# Side-chain replacements in a nanobody against a molybdopterin synthase subunit

The target was the bacterial molybdopterin synthase sulfur carrier subunit.

Target sequence: MKINLIFYAVLQETISEDPLLLEVKKDCTAEQVLELLAEKFPQAAPILKSTRLANEDEYVGKQTLLIEGAEYCLIPPVSGG

Starting nanobody, numbered sequentially along the chain: QVQLQESGGGLVQPGGSLRLSCAASGSITPLNEVGWYRQAPGKQREPVAISDIYGILTYAEPVKGRFTISRDNAQNKVYLQMNSLKPEDTAVYYCWLYKLIRRTESWGQGTQVTVSS

Backbone model:
């Protein structure tokens, strides 16, 4: 299935300023997407450990199944100065 | 489309205080940035106070220590407490909301604040 990923804050620098279309397995969870991104972008792996996914309205739980064709934002922790 | 409406502006003497309110027609969520901008006569619109999705507050230098932004997501309202007002604070004040995932801005119509003797 395909999902669109939008990166916030430092993840724009470490992954991409532009949205990323990602193909993932059917019944993929938010946690599994974070793991896949950490493998694909090793330079972002430390940040991704504390990163959360959000949809338009709210943060997505780690075990939540993602929706085909939906958009999700990756929101890293507040980085120290 | 979120619609924003400001209230609470008016005429006040130097040293006085005003509290601006902004009502949103839709939900304000923690995933929205909210804030206040102002535009003085003959000047460009400038940011005054911004609350980001982390709850970090950023203020323009001329207003630091005098202005406080807050929000009430349950009531879909944003506030600006303005203390120790100066004539240079005279401007139209605009409520602003940014939807992170949609990358869209919403603006209020503005409320006039006039600080004069």
């Amino acid at each position: 299935m395909k999902i669109n990923l939008i990166f916030y804050a430092v993840l724009q620098e470490t992954i991409s300023e532009d949205p990323l279309l990602l193909e993932v397995k059917k019944d993929c969870t938010a946690e599994q997407v974070l793991e896949l991104l950490a493998e694909k972008f090793p330079q972002a792996a430390p940040i991704l450990k504390s990163t959360r996914l959000a949809n338009e309205d709210e943060y997505v739980g780690k075990q939540t199944l993602l929706i085909e064709g939906a958009e999700y934002c990756l929101i890293p922790p507040v980085s120290g100065g | 489309q979120v619609q924003l409406q400001e209230s609470g502006g008016g005429l006040v003497q130097p040293g006085g205080s005003l509290r601006l309110s902004c009502a949103a027609s839709g939900s304000i969520t923690p995933l929205n940035e909210v804030g206040w901008y102002r535009q003085a006569p003959g000047k460009q619109r400038e940011p005054v106070a911004i609350s980001d999705i982390y709850g970090i507050l950023t203020y323009a230098e001329p207003v630091k220590g005098r202005f406080t932004i807050s929000r009430d997501n349950a009531q879909n309202k944003v506030y600006l407490q303005m203390n120790s007002l100066k004539p240079e604070d005279t401007a139209v004040y605009y409520c602003w909301l940014y939807k992170l995932i949609r990358r869209t801005e919403s603006w209020g119509q503005g409320t006039q604040v006039t600080v004069s003797s």

All structures and binding outcomes here were computed predictions, not laboratory measurements.

## Trial 1: Y54→S

Binder Y54, in CDR2, lay against target Y8, I75, P77 and V78 and hydrogen-bonded to the backbone of P76. With Y54→S, predicted binding came out far weaker than for the starting design, which remained the running best. No reliable bound arrangement emerged. Serine was probably too small to cover this largely nonpolar patch.

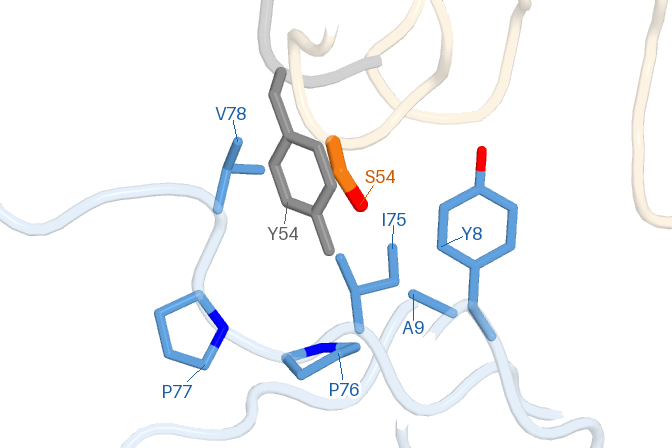
Y54→S near target Y8, I75, P76, P77 and V78, with the old side chain gray, the new one orange and target residues blue. The close-ups each come from a single predicted structure, whose polar contacts are dashed; the discussion ignores those that don't recur across predictions.

## Trial 2: L31→M

Binder L31, in CDR1, rested on target A54 and the loop residues D57, E58 and Y59. In the model, L31→M rendered the binder stickier toward the target, and it was carried forward. Methionine kept those contacts and added E56 and I75, probably because its longer, flexible chain reached farther. Binder T29 also gained contact with target D57, and binder I101 with target E71.

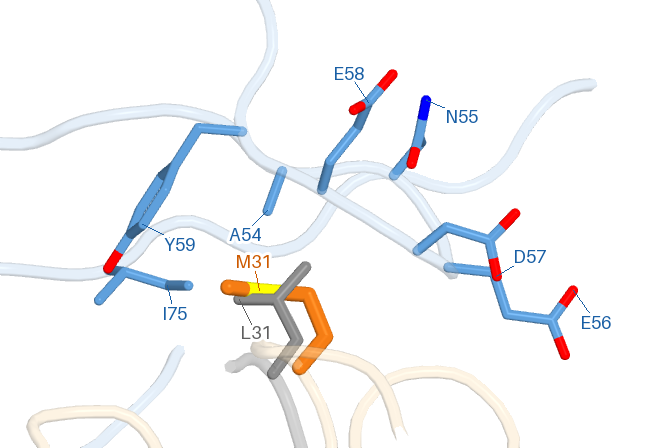
L31→M with target A54, E56, D57, E58, Y59 and I75.

## Trial 3: I53→M

Binder I53, in CDR2, touched the target strand residues Y8 and I75. Computed assessment placed I53→M below the running best. Methionine touched the same residues, while binder I101 lost contact with target Y72. A flexible chain may have fitted less snugly than branched isoleucine.

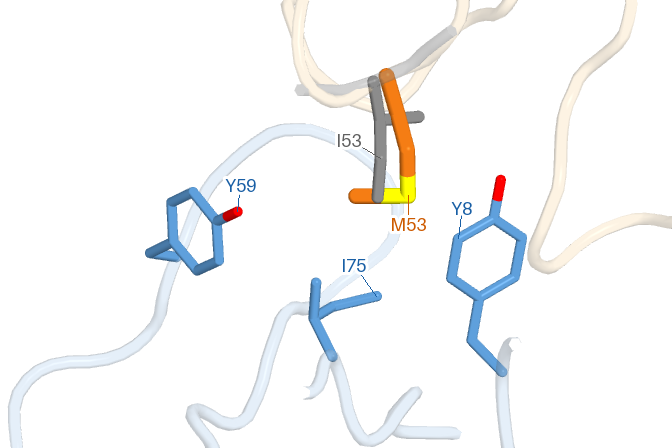
I53→M with target Y8, Y59 and I75.

## Trial 4: I53→W

Tryptophan was tried in place of binder I53, against target Y8 and I75. Predicted affinity fell sharply, and the replacement was discarded. The binder could not be placed with confidence, suggesting that the large indole ring lacked room.

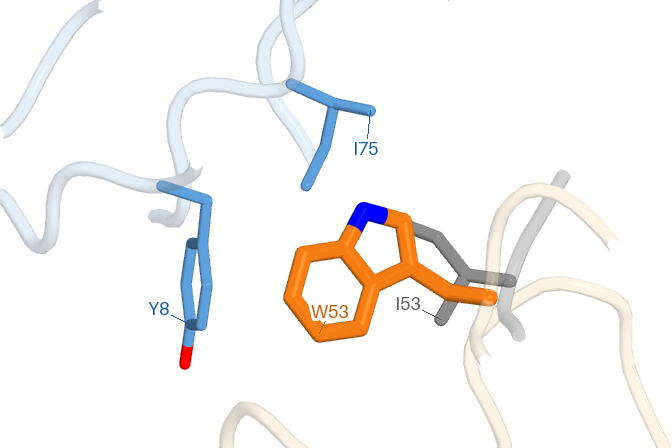
I53→W with target Y8 and I75.

## Trial 5: L100→I

In the running best, binder L100 of CDR3 contacted the target strand residues Y8 and C73. With L100→I, predicted binding came out stronger, and this design became the running best. Isoleucine retained both contacts and reached I75, while binder R103 gained a hydrogen bond to the backbone of target F7. Branching nearer the main chain may have suited this surface and helped position the loop.

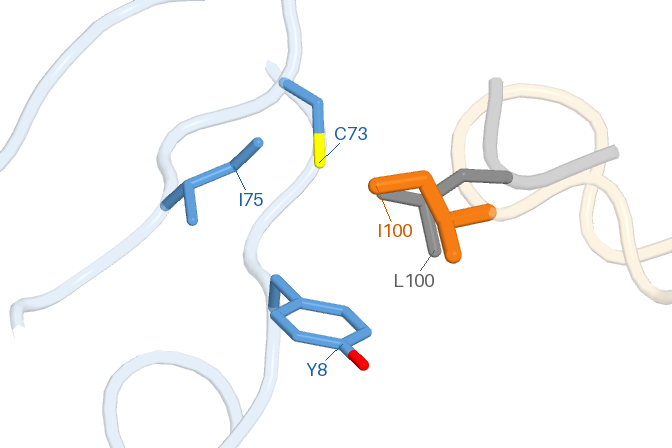
L100→I with target Y8, C73 and I75.

## Trial 6: I53→L

Binder I53, still against target Y8 and I75, was replaced by its isomer leucine. This made the modelled binder less sticky, so isoleucine stayed. Leucine kept both contacts, but binder I100 lost target C73 and I75, and binder R103 lost its bond to target F7. The altered branching may have disturbed how CDR3 sat.

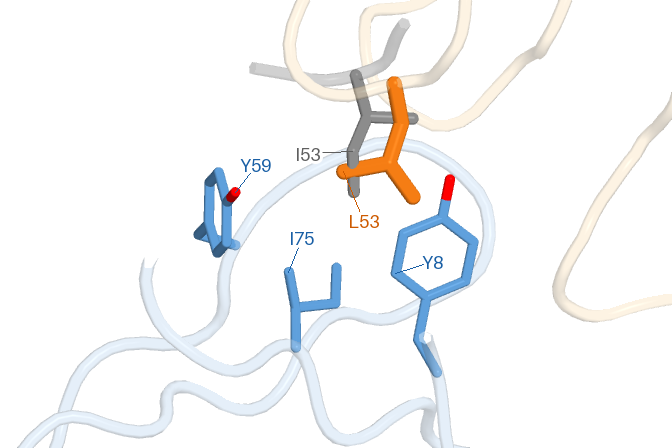
I53→L with target Y8, Y59 and I75.

## Trial 7: M31→L

Binder M31 spanned target A54, E56 through Y59, and I75. M31→L restored the starting residue, now alongside binder I100. The prediction placed it below the running best, and methionine was retained. Leucine missed target E56 and I75, again pointing to the value of reach. Binder I56 also lost target V78, and binder R103 its bond to target F7.

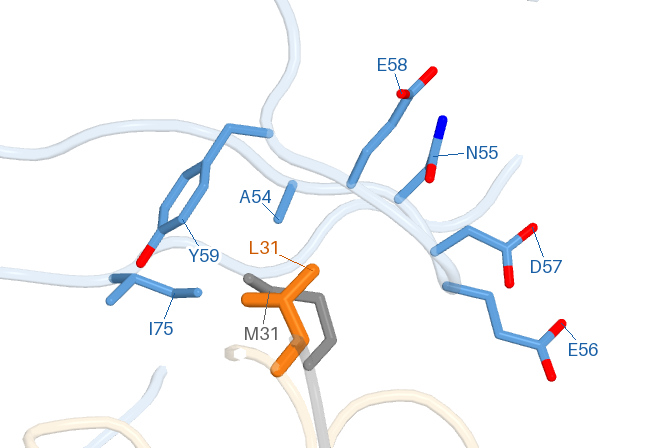
M31→L with target A54, E56, D57, E58, Y59 and I75.

## Trial 8: R103→K

Binder R103, in CDR3, hydrogen-bonded to the backbones of target F7 and E17. Predicted affinity went down with R103→K, and arginine stayed. Lysine kept only the E17 bond. Charge alone appeared insufficient, probably because arginine's broad guanidinium group could bridge backbone sites that a single amine could not.

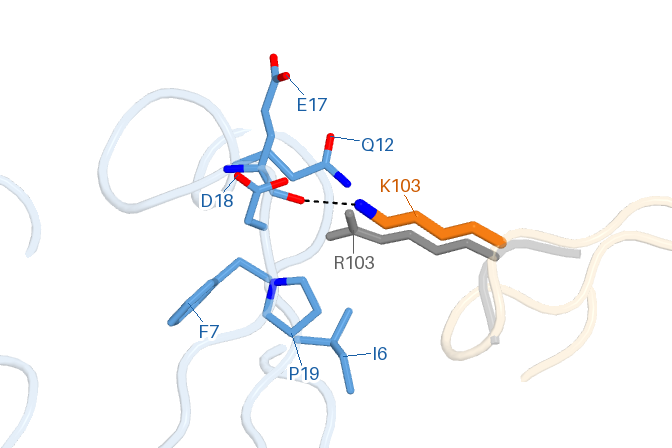
R103→K with target F7, Q12 and E17.

## Trial 9: I101→L

Binder I101, in CDR3, lay against target N55, E56, E71 and C73. With I101→L, computed binding came out stronger than for the running best, and the replacement was kept. Leucine gave up N55 but added the strand residues I6 and Y72, while binder M31 and I100 both lost target I75. Branching farther from the main chain probably gave a fit against the strands that outweighed those losses.

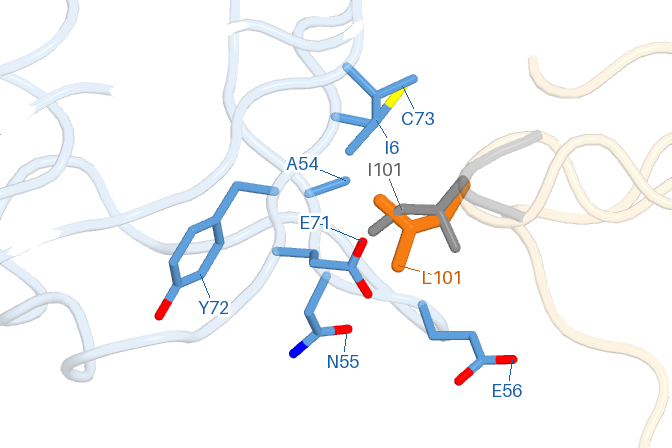
I101→L with target I6, N55, E56, E71, Y72 and C73.

## Trial 10: R103→Y

Tyrosine replaced binder R103, which bonded to the backbones of target F7 and E17. The binder was predicted to be less sticky, and the running best stood. Tyrosine leaned on target I6 but made neither bond, and binder L101 exchanged target C73 for N55. Aromatic packing apparently did not compensate for the lost hydrogen bonds.

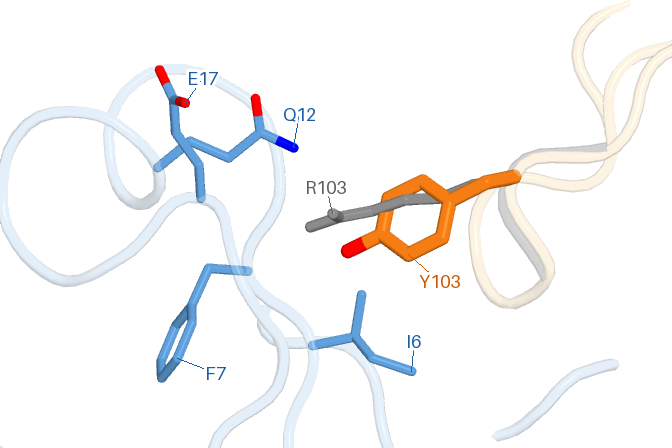
R103→Y with target I6, F7 and E17.

## Trial 11: I53→Y

I53→Y introduced a phenolic ring where the binder's isoleucine met target Y8 and I75. The computation put it far below the running best, which was unchanged. As with tryptophan, no dependable binding geometry was found, consistent with a space too tight for an aromatic ring.

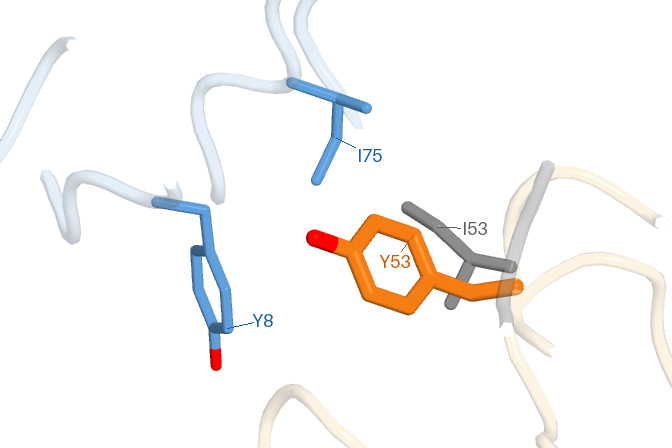
I53→Y with target Y8 and I75.

## Trial 12: P30→H

Binder P30, in CDR1, only grazed target D57. Predicted affinity declined with P30→H, and proline was retained. Histidine made similarly marginal contact, so the contacts did not explain the result. Proline's restricted backbone may have helped shape the loop.

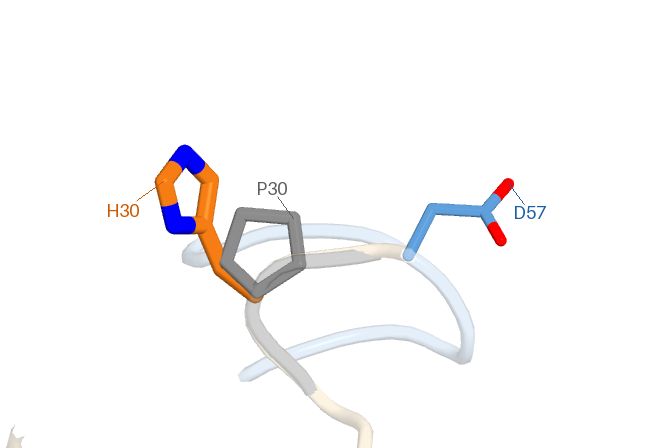
P30→H with target D57.

## Trial 13: T29→M

Binder T29, in CDR1, sat against target D57. With T29→M, predicted binding came out far weaker than for the running best, and threonine stayed. Methionine scarcely reached D57, and binder R103 lost its bond to target F7, although binder P30 gained target E58 and binder M31 regained target I75. A small polar residue may have suited this acidic loop better than a long nonpolar one.

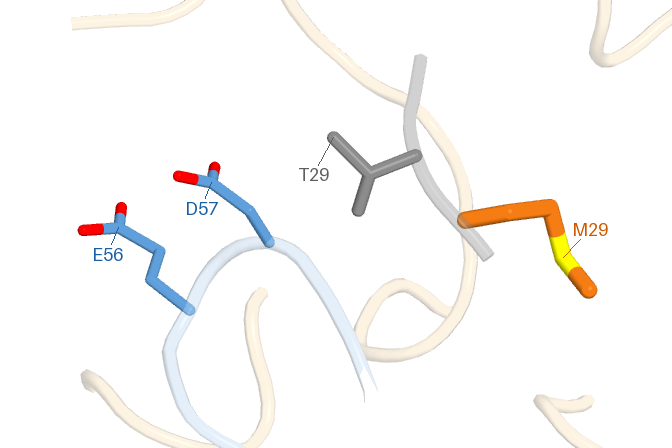
T29→M with target E56 and D57.

## Trial 14: M31→S

Binder M31 now covered target A54 and E56 through Y59. In the model, M31→S left the binder much less sticky, and it was set aside. No trustworthy complex was obtained. Serine presumably lacked the length and nonpolar surface to lie along this loop.

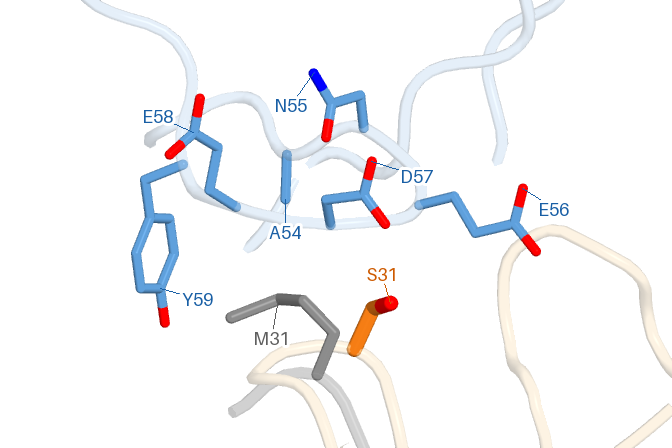
M31→S with target A54, E56, D57, E58 and Y59.

## Trial 15: Y54→N

Binder Y54 contacted target Y8, I75 and V78 and bonded to the P76 backbone. Y54→N was predicted to fall below the running best, so tyrosine remained. Asparagine touched only V78 and lacked the hydrogen bond, though binder M31 and I100 regained target I75. Like serine, it probably could not supply the ring's surface and reach.

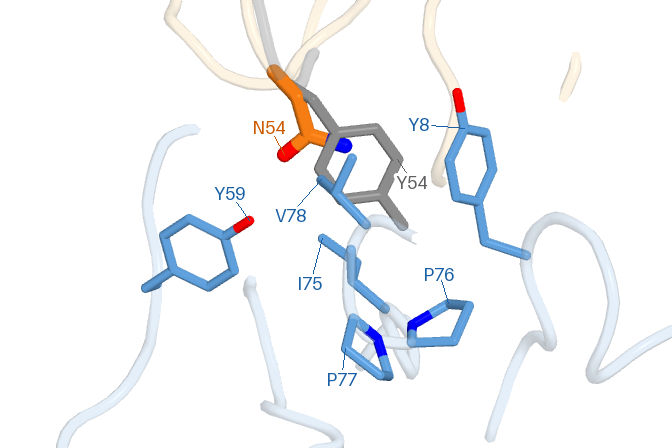
Y54→N with target Y8, I75, P76 and V78.

## Trial 16: R102→K

Binder R102, in CDR3, lay against target E56 and formed salt bridges with E56 and E71. Predicted affinity was essentially flat with R102→K, and the running best kept arginine. Lysine preserved the packing on E56 and the bridge to E71. A long, positive side chain seemed sufficient here, even without the E56 bridge.

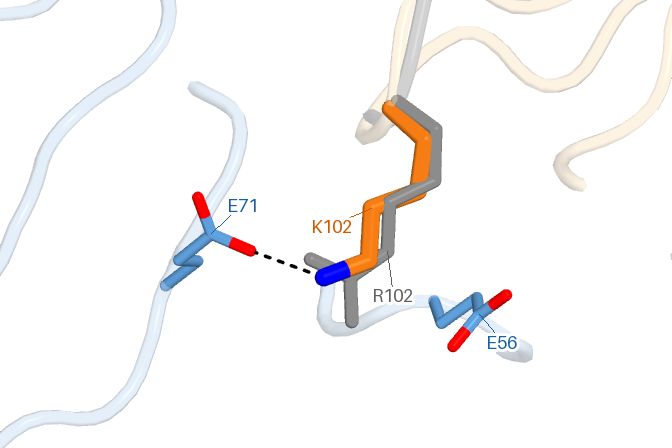
R102→K with target E56 and E71.

## Trial 17: I100→R

Binder I100 rested on target Y8 and C73. With I100→R, computed binding came out far weaker than for the running best, and isoleucine stayed. Arginine kept only Y8. Binder E33 lost its hydrogen bond to target Y8, and binder R103 lost both backbone bonds. Binder T29 gained a bond to the target's E56 backbone and binder L101 a contact with target N55. A long, charged group on this nonpolar patch probably displaced the surrounding interactions.

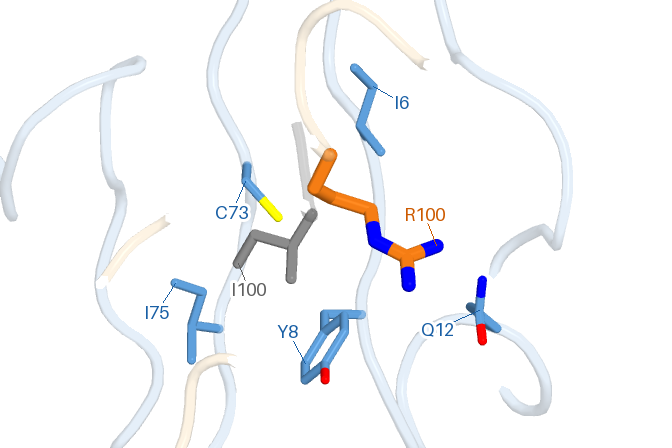
I100→R with target Y8, C73 and I75.

## Trial 18: I53→T

Threonine, also β-branched but smaller and polar, replaced binder I53 against target Y8 and I75. The modelled binder became much less sticky, and the replacement was dropped. Threonine only brushed Y8 and missed I75, while binder L101 lost target I6. Branching without enough nonpolar bulk appeared inadequate.

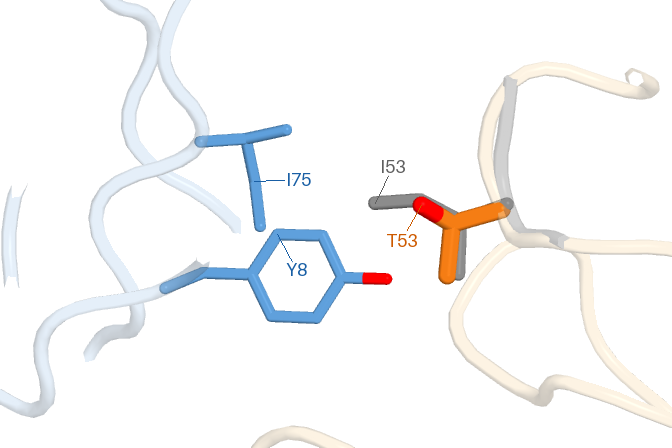
I53→T with target Y8 and I75.

## What the target wanted from a binder

The best design carried L31→M, L100→I and I101→L. It was predicted to bind far better than the starting nanobody, with a confidently modelled interface.

Final sequence: QVQLQESGGGLVQPGGSLRLSCAASGSITPMNEVGWYRQAPGKQREPVAISDIYGILTYAEPVKGRFTISRDNAQNKVYLQMNSLKPEDTAVYYCWLYKILRRTESWGQGTQVTVSS

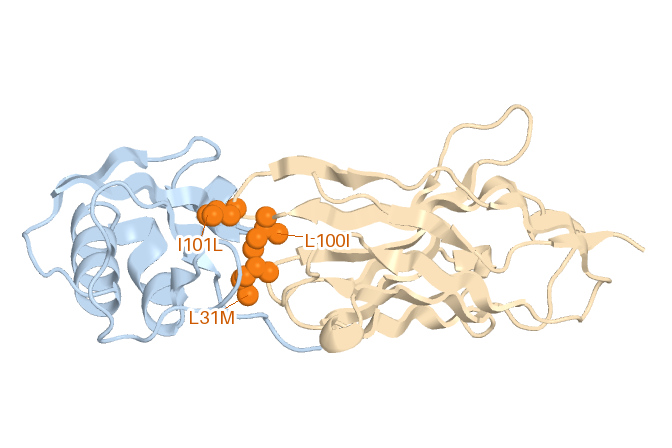
The whole final complex, with the target pale blue, the binder pale orange and side chains that differ from the start as orange spheres.

The predictions favored closely fitted nonpolar side chains over the target's strands. At binder position 53, against target Y8 and I75, isoleucine outperformed every alternative tried. Leucine and methionine fell short, and aromatic rings and threonine fell much further. Binder position 54 favored tyrosine over small polar residues, combining packing with a bond to the target's P76 backbone. In CDR3, isoleucine was preferred at 100, over target Y8 and C73, and leucine at 101, toward target I6, Y72 and C73. The better isomer thus depended on the site.

Along the target's acidic loop, the predictions favored methionine's reach at binder position 31, with threonine at 29 and proline at 30. Binder position 102 accepted arginine or lysine beside target E56 and E71, whereas 103 favored arginine for its bonds to the target's F7 and E17 backbones. Binder E33 bonded to target Y8 and binder K99 paired with target E56, but neither was varied.

The changes most strongly disfavored in the predictions were aromatic bulk or threonine at binder position 53, serine at 31 or 54, methionine at 29, and arginine in the nonpolar site at 100.